# Substitutions in an antibody Fv against a bacterial growth inhibitor

The target is a bacterial growth inhibitor: MTSYKQRDIVLVDFGFSEETGSKKRPALIISSEDYHQSRHDVIVMAITSNVKRTFVGDTRIDEWKTAGLLYPSLVAGIIRTIKHTMVIRKLGVLAQHDFQKVSNSIKKVINL

The starting Fv, numbered sequentially along each chain: VH: QVQLQESGPGLVKPSETLSLTCTVSGFSISDYLWHWVRQAPGKGLEWLGVITGSGVTEYNTPFTSRLTISVDTSKNQFSLKLSSVTAADTAVYYCAREGQSAFDHWGQGTLVTVSS VL: EIVLTQSPDFQSVTPKEKVTITCRASQSVDIYFHWYQQKPDQSPKLLIKHATTLESGIPSRFSGSGSGTDFTLTINSLEAEDAATYYCQQSLDYPETFGQGTKLEIK

Folding the sequences together gives this model.
């Protein structure tokens, strides 16, 4: 079972199709250590390389290469709770300034 | 320019602990993923484990009880400790940086011999 | 654990000829597949990342192809300096694994 912390960028297995194989996508861990210690779940935000269209809650990643991503990417304003066993591997760690931008985007999504 | 340099004793006695340090220059160890890989003389490459700058690790299965990888962000270093060594642990030990899922920078390697 | 099997283990080749090395994974590794070159007494050097992407500074005579489980490294016009051992690697699942290596020698 793969370990992780807030701000980690991970590869997540969202499902299997016999015709296309596993559906694996990068995601950002946003849940706290206290959350991880009290549950078998993790809260993530999806990451996409489709940077042409942006929606409320989306955050463009400035330092996507050092974060371990293959293409210019954004953190989508799509928040999911998933089982920790769906995390396949670590890809990298999101730079602090990019994570701060994500934090601000979450406020817009949830109106905090 | 990224540079990785392994350091540590080249000779370790059986049953003792092998200890190595990789010093990183050119980039912050808080970025990327950092790996240890070894190669027994005349043999192939064997992945040992990985650490993030925040201290999150993964170890290769045969080593989970003997291997500790740690990071010291103040010195920009990460380290390997392998306990209870035998002759089978004699190898060249490499540190490596993972960028975009590939090992794009490697140290020069250091030979560690386990012998009485 | 994902096993990578390279073929051949050893190849003696003539300069200027085309060389092909194959690597088969025991299960799909998506794009998390890479090729490394290791010359005698040197560290490995990344050649090809993500199955097909040539690393910066690597000569264009090197190319990678394949997807899923079957991957190929090609050297289109072998040069004497290409004598080395070549390793494939998967980085999809832990533990990360390497192929057993393919040693190329010049005739």
């Amino acid at each position: 079972m793969t370990s992780y912390k807030q701000r980690d960028i991970v590869l997540v297995d969202f499902g299997f199709s016999e015709e296309t194989g596993s559906k694996k996508r990068p995601a950002l861990i946003i849940s706290s250590e206290d959350y991880h210690q009290s549950r078998h779940d993790v809260i993530v935000m999806a990451i996409t390389s489709n940077v042409k269209r942006t929606f409320v809650g989306d955050t463009r990643i400035d330092e996507w290469k050092t974060a371990g991503l293959l293409y210019p990417s954004l953190v989508a304003g799509i928040i999911r709770t998933i089982k920790h066993t769906m995390v396949i591997r670590k890809l990298g760690v999101l730079a602090q300034h990019d994570f701060q931008k994500v934090s601000n985007s979450i406020k817009k999504v949830i109106n905090l | 320019q990224v540079q990785l340099q392994e350091s540590g004793p080249g000779l370790v006695k059986p049953s003792e602990t092998l200890s190595l340090t990789c010093t990183v220059s050119g980039f912050s160890i808080s970025d990327y993923l950092w790996h240890w890989v070894r190669q027994a003389p005349g043999k192939g490459l064997e992945w040992l484990g990985v650490i993030t700058g925040s201290g999150v690790t993964e170890y290769n299965t045969p080593f989970t009880s003997r291997l500790t990888i740690s990071v010291d962000t103040s010195k920009n270093q990460f380290s390997l400790k392998l306990s209870s060594v035998t002759a089978a642990d004699t190898a060249v030990y490499y540190c490596a940086r993972e960028g975009q899922s590939a090992f794009d920078h490697w140290g020069q390697g250091t030979l560690v011999t386990v012998s009485s | 654990e994902i096993v990578l099997t390279q073929s051949p283990d050893f190849q003696s080749v003539t300069p200027k000829e085309k060389v092909t090395i194959t690597c088969r994974a025991s299960q799909s590794v998506d794009i998390y597949f890479h090729w490394y070159q290791q010359k005698p007494d040197q560290s490995p050097k990344l050649l090809i990342k993500h199955a097909t992407t040539l690393e910066s500074g690597i000569p264009s005579r090197f190319s990678g192809s394949g997807s899923g489980t079957d991957f190929t490294l090609t050297i289109n016009s072998l040069e004497a300096e290409d004598a080395a051992t070549y390793y494939c690697q998967q980085s999809l699942d832990y533990p990360e694994t390497f192929g057993q290596g393919t040693k190329l020698e010049i005739k």

Nothing here has been assayed; all structures and effects on binding are a model's predictions.

## 1. VH Glu58

True or false: a mutant with lysine in place of VH Glu58 is predicted to bind about as well as the starting sequence?

Result: False; predicted binding is far worse. Glu58 forms a salt bridge with target Lys90, whereas the mutant cannot be placed reliably. Repulsion between the lysines is a likely cause.

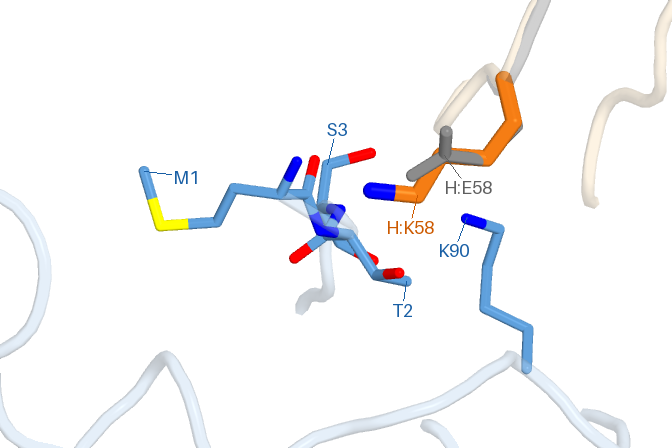
Lysine in place of VH Glu58, overlaid on the earlier pose near target Met1 and Lys90, with the old side chain gray, the new orange and target residues blue. Dashes in these pictures mark polar contacts in a single prediction; the discussion ignores those that don't recur across predictions.

## 2. VH Val56

Does serine in place of VH Val56 help or hurt?

Result: It helps predicted binding greatly. Valine rests against target Ser3, Tyr4, Lys5 and Lys90. Serine keeps Ser3 and Tyr4 and hydrogen-bonds to target Asp8. A small hydroxyl probably suits this polar patch better, even though some contacts, including the VH Glu58 salt bridge, disappear. This becomes the parent sequence, on which further mutants build.

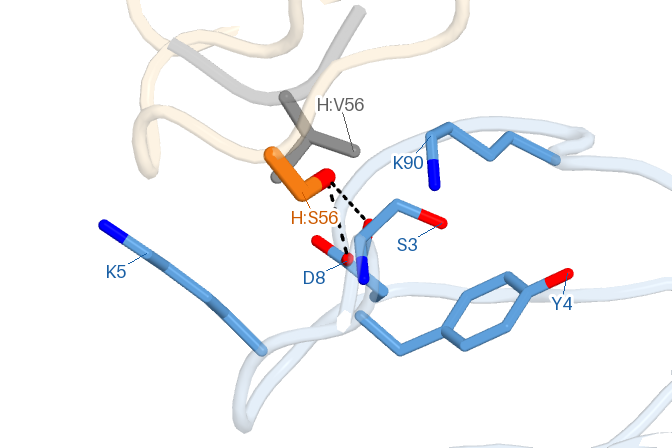
Serine in place of VH Val56, with target Ser3, Tyr4 and Asp8.

## 3. VH Thr52

Does aspartate in place of VH Thr52 strengthen binding?

Result: No, predicted binding stays roughly level. Threonine touches target Val93; aspartate instead touches target Met1 and pairs with Lys90. However, it lies near the like-charged target Asp8, which loses its hydrogen bonds to VH Ser54 and Ser56. Gains and losses may cancel.

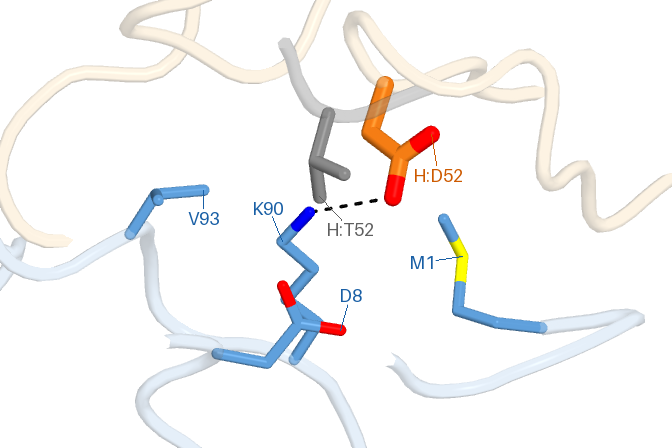
Aspartate in place of VH Thr52, with target Met1, Asp8 and Lys90.

## 4. VH Leu33, Thr52 and Gln100

With arginine in place of VH Leu33, aspartate in place of VH Thr52 and glutamate in place of VH Gln100, is binding tightened or loosened?

Result: Greatly loosened in the prediction, with no dependable pose. Leu33 normally lies against target Lys90, Leu91 and Gly92, where arginine could meet repulsion. Gln100 hydrogen-bonds to the backbone of target Leu69. Since Asp52 alone is tolerated, suspicion falls on the other substitutions.

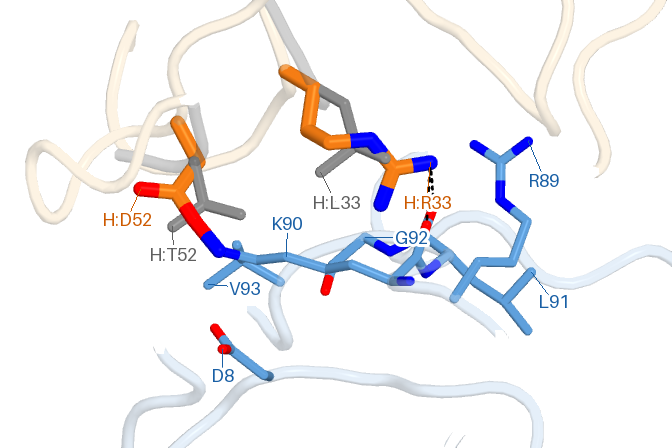
Arginine and aspartate in place of VH Leu33 and Thr52, with target Lys90, Leu91 and Val93.

## 5. VH Gly99, VL Asp93 and VL Glu96

True or false: glutamine in place of VH Gly99, serine in place of VL Asp93 and phenylalanine in place of VL Glu96 together leave binding about equal?

Result: False; the mutant is predicted to bind better. Glu96 only grazes target Arg89, while phenylalanine packs against it, a common arrangement for an aromatic ring and a cation. Arg89 trades a hydrogen bond with VL Ser91 for one with VH Ser101, and the VH Glu58 salt bridge returns. VL Ser93 remains marginal and VH Gln99 makes no lasting contact, but no substitution is tested alone. All three enter the parent sequence.

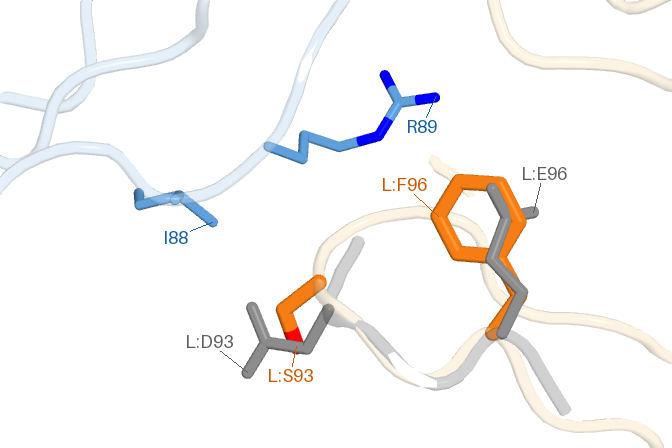
Phenylalanine and serine in place of VL Glu96 and Asp93, with target Ile88 and Arg89.

## 6. VH Ser56 and VL His50

Does arginine in place of VH Ser56, with glutamate in place of VL His50, help or hurt?

Result: It hurts predicted binding badly, leaving the pose uncertain. Arginine may be too large and positive for the spot where serine bonds to target Asp8 beside Lys90. Glutamate would put a charge where histidine meets the hydrophobic target Leu70. Either could be responsible.

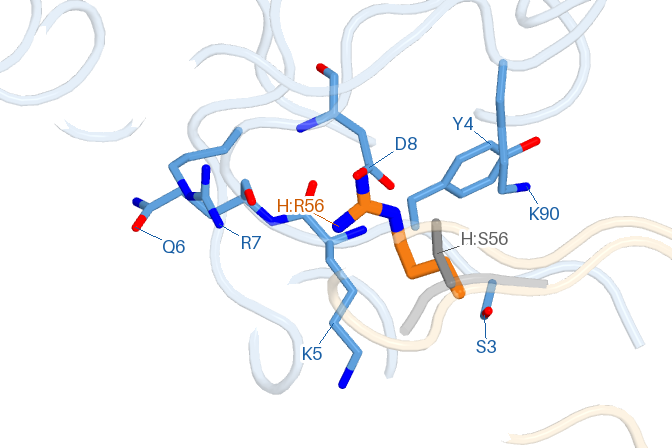
Arginine in place of VH Ser56, overlaid on the earlier pose near target Lys5, Asp8 and Lys90.

## 7. VH Leu33, VL Tyr32 and VL Tyr94

Do aspartate in place of VH Leu33, tryptophan in place of VL Tyr32 and aspartate in place of VL Tyr94 strengthen the hold?

Result: No, modelled binding is much weaker, and no trustworthy complex emerges. In the parent sequence, Leu33 covers target Lys90 to Gly92, Tyr32 meets target Leu11, and Tyr94 lies against target Arg89. Short aspartates probably sacrifice packing despite the nearby positive charges, though the tryptophan may also contribute.

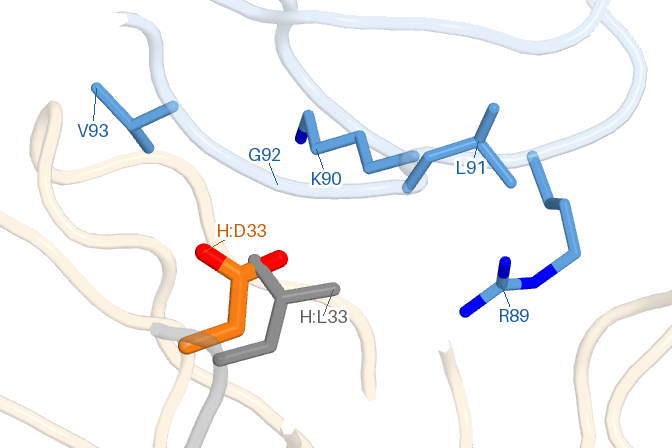
Aspartate in place of VH Leu33, with target Lys90, Leu91 and Gly92.

## 8. VH Thr52

With arginine in place of VH Thr52, is binding tightened or loosened?

Result: Loosened, according to the model. Threonine contacts target Lys90 and Val93. Arginine gains a salt bridge to target Asp8 but approaches target Arg7, and VH Ser54 and Ser56 lose their bonds to Asp8. The new bridge seemingly cannot offset placing a positive charge among positive neighbours.

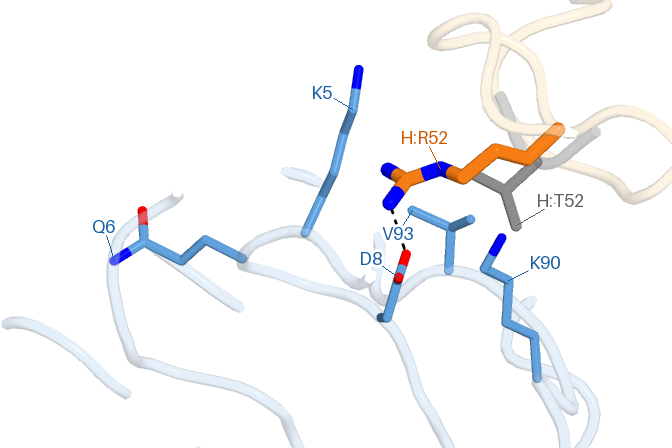
Arginine in place of VH Thr52, with target Lys5, Asp8 and Lys90.

## 9. VH Ser30

True or false: a mutant with tryptophan in place of VH Ser30 binds about as well as the parent sequence?

Result: True, as predicted by the model. Serine just brushes target Val93, and tryptophan only skims target Arg7 and Val93. Bulk at this edge appears to add little, and the VH Glu58 salt bridge disappears without evident net cost.

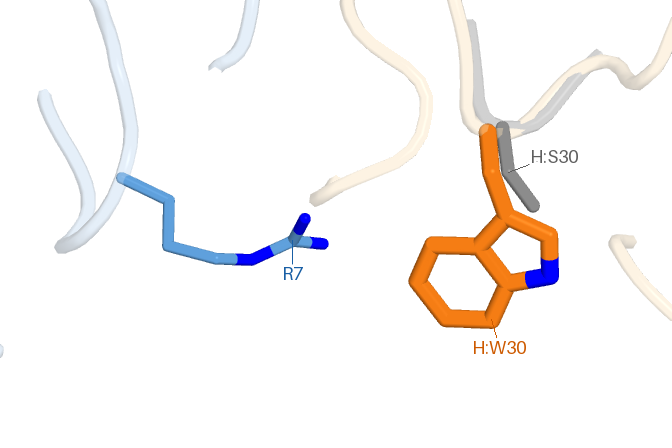
Tryptophan in place of VH Ser30, with target Arg7.

## 10. VH Tyr59

Does glutamate in place of VH Tyr59 help or hurt?

Result: Neither, in the prediction. A glancing contact with target Met1 becomes a hydrogen bond to its backbone, which may only repay the cost of displacing water.

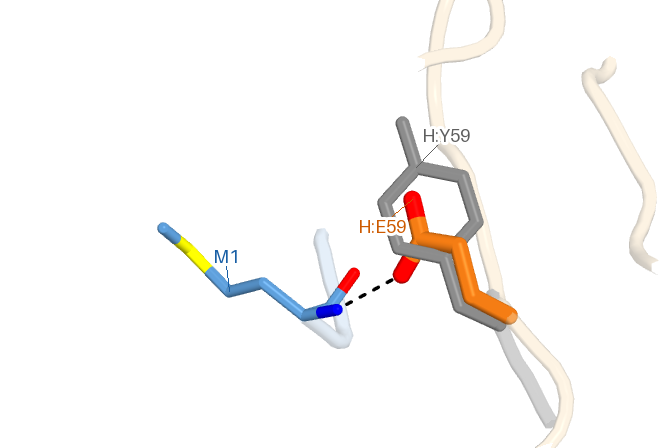
Glutamate in place of VH Tyr59, with target Met1.

## 11. VH Asp31 and Thr52

Do serine in place of VH Asp31 and aspartate in place of VH Thr52 strengthen binding?

Result: Yes, predicted binding strengthens. Ser31 gives up contact with target Thr66, while Asp52 turns packing against target Lys90 into a salt bridge. The serine bonds to target Asp8 go, but VH Glu58 bonds to the backbone of target Met1, VL Tyr32 reaches target Leu70, and the VL Leu92 backbone bonds to target Arg89.

Asp52 alone is neutral in an earlier background, so removing one acid may make another easier to accommodate, though the intervening substitutions could also matter. Both changes join the parent sequence.

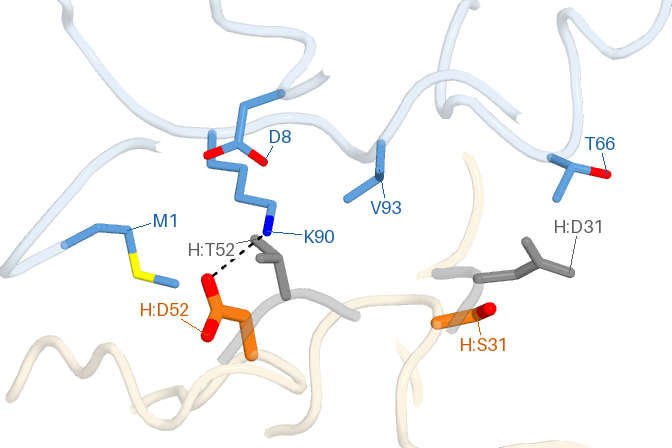
Aspartate and serine in place of VH Thr52 and Asp31, with target Met1, Thr66 and Lys90.

## 12. VH Val50 and Ser54

With aspartate in place of VH Val50 and tryptophan in place of VH Ser54, is binding tightened or loosened?

Result: Sharply loosened, the model suggests. Aspartate loses valine's faint contact with target Met1, and tryptophan meets target Lys5 as serine does. The hydrogen bonds from VH Glu58 and VL Leu92 vanish. A poorly accommodated charge or the added bulk may shift the interface.

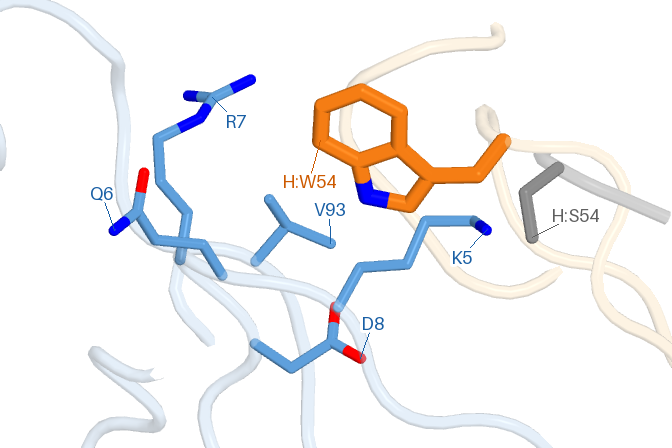
Tryptophan in place of VH Ser54, with target Lys5, Arg7 and Asp8.

## 13. VH Leu33

True or false: tryptophan in place of VH Leu33 leaves binding about equal?

Result: False; computed binding is far worse. Tryptophan keeps leucine's contacts with target Lys90 and Leu91 and adds Gly92. Yet VH Ser54 leaves target Lys5, and VH Glu58 loses its bond to target Met1, suggesting that the large ring props the neighbouring loop away.

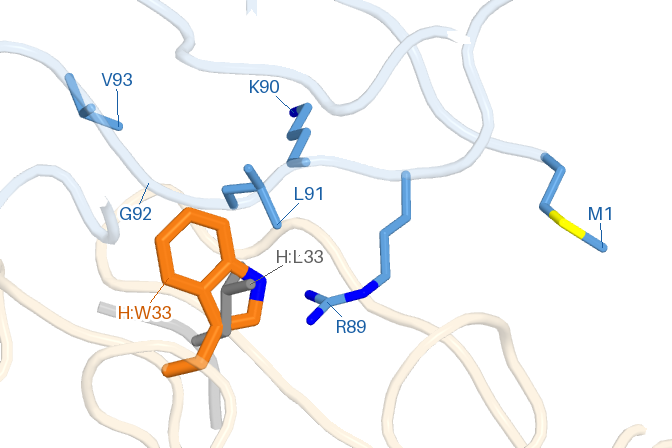
Tryptophan in place of VH Leu33, with target Lys90, Leu91 and Gly92.

## 14. VH Asp52 and Gln100

Does valine in place of VH Asp52, with leucine in place of VH Gln100, help or hurt?

Result: It hurts predicted binding. Plain packing replaces both the salt bridge to target Lys90 and the hydrogen bond to the target Leu69 backbone. VL Ile31 and Tyr32 also lose target Leu70. The restored serine bonds to target Asp8 apparently fail to compensate, and neither substitution can be blamed alone.

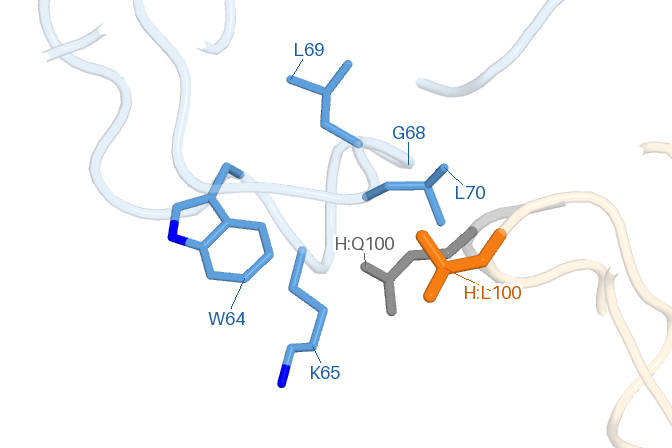
Leucine in place of VH Gln100, with target Gly68, Leu69 and Leu70.

## 15. VH Thr57

Does histidine in place of VH Thr57 strengthen the hold?

Result: No, expected binding stays about where it is. Histidine adds contact with target Thr2, but both residues bond to it backbone to backbone, which may explain why the side chain matters little.

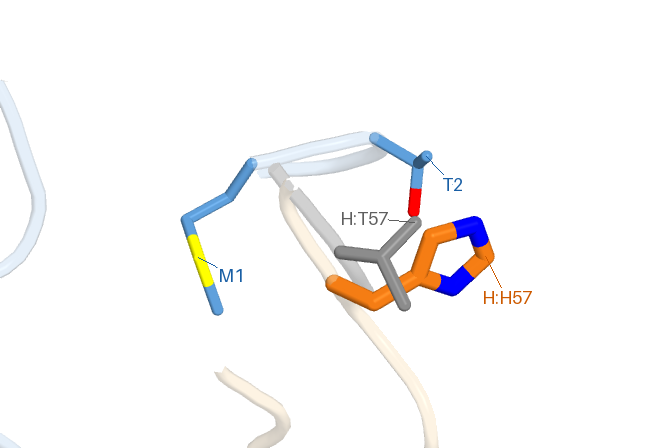
Histidine in place of VH Thr57, with target Met1 and Thr2.

## 16. VH Ser101 and VL Ile31

With valine in place of VH Ser101 and lysine in place of VL Ile31, is binding tightened or loosened?

Result: Seemingly neither, in the model. Valine exchanges a hydrogen bond to target Arg89 for packing against target Leu70, while lysine largely surrenders isoleucine's contact with target Leu70 and Tyr71. VL Tyr32 and Leu92 lose interactions too, so the contacts do not fully explain the tie.

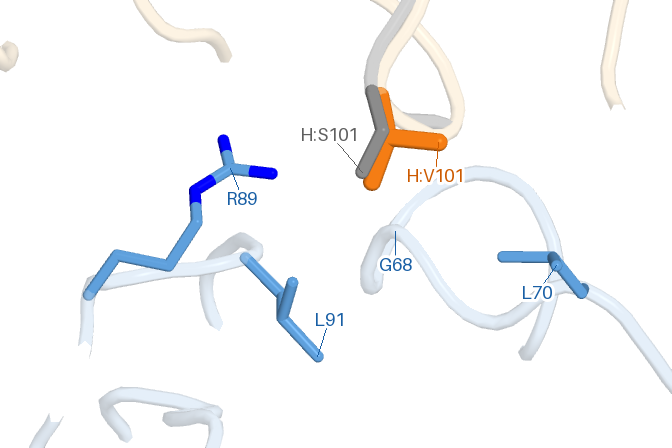
Valine in place of VH Ser101, with target Leu70 and Arg89.

## What the predictions favor

The best design is mutant 11, predicted to bind far better than the start. It carries VH Ser31, Asp52, Ser56 and Gln99, with VL Ser93 and Phe96.

Its sequence: VH: QVQLQESGPGLVKPSETLSLTCTVSGFSISSYLWHWVRQAPGKGLEWLGVIDGSGSTEYNTPFTSRLTISVDTSKNQFSLKLSSVTAADTAVYYCAREQQSAFDHWGQGTLVTVSS VL: EIVLTQSPDFQSVTPKEKVTITCRASQSVDIYFHWYQQKPDQSPKLLIKHATTLESGIPSRFSGSGSGTDFTLTINSLEAEDAATYYCQQSLSYPFTFGQGTKLEIK

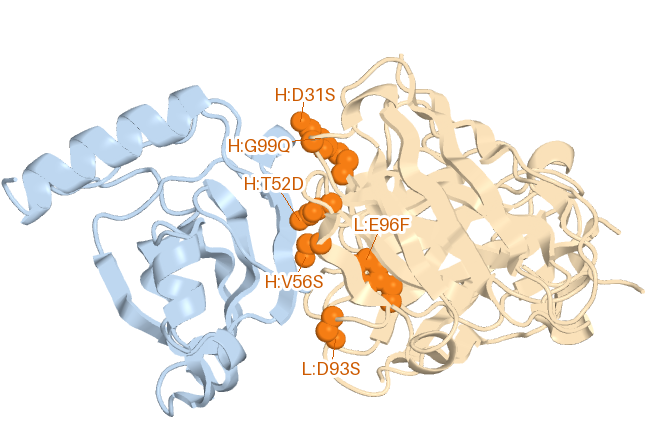
The final complex, with the target pale blue, the binder pale orange and side chains that differ from the start as orange spheres.

The modelled interface centres on target Arg89 and Lys90. Around Arg89, the predictions favor an acid, VH Glu98, supported by aromatic VL Tyr94 and Phe96. At Lys90 they favor a medium-sized hydrophobic residue, VH Leu33, with VH Asp52 when accompanied by Ser31.

Along the target's N-terminus, a small polar side chain at VH 56 is preferred, beside backbone bonding from VH Thr57. Around target Leu69 and Leu70, the favored design keeps the VH Gln100 hydrogen bond and packing from VL Ile31, Tyr32 and His50. VH 30, 57 and 59 tolerate the substitutions tried without gaining from them.

The predictions argue against positive charge at VH 52 or 58 and tryptophan at VH 33. Less directly, the combined mutants warn against charge at VH 33 and bulky residues at VH 54 or 56.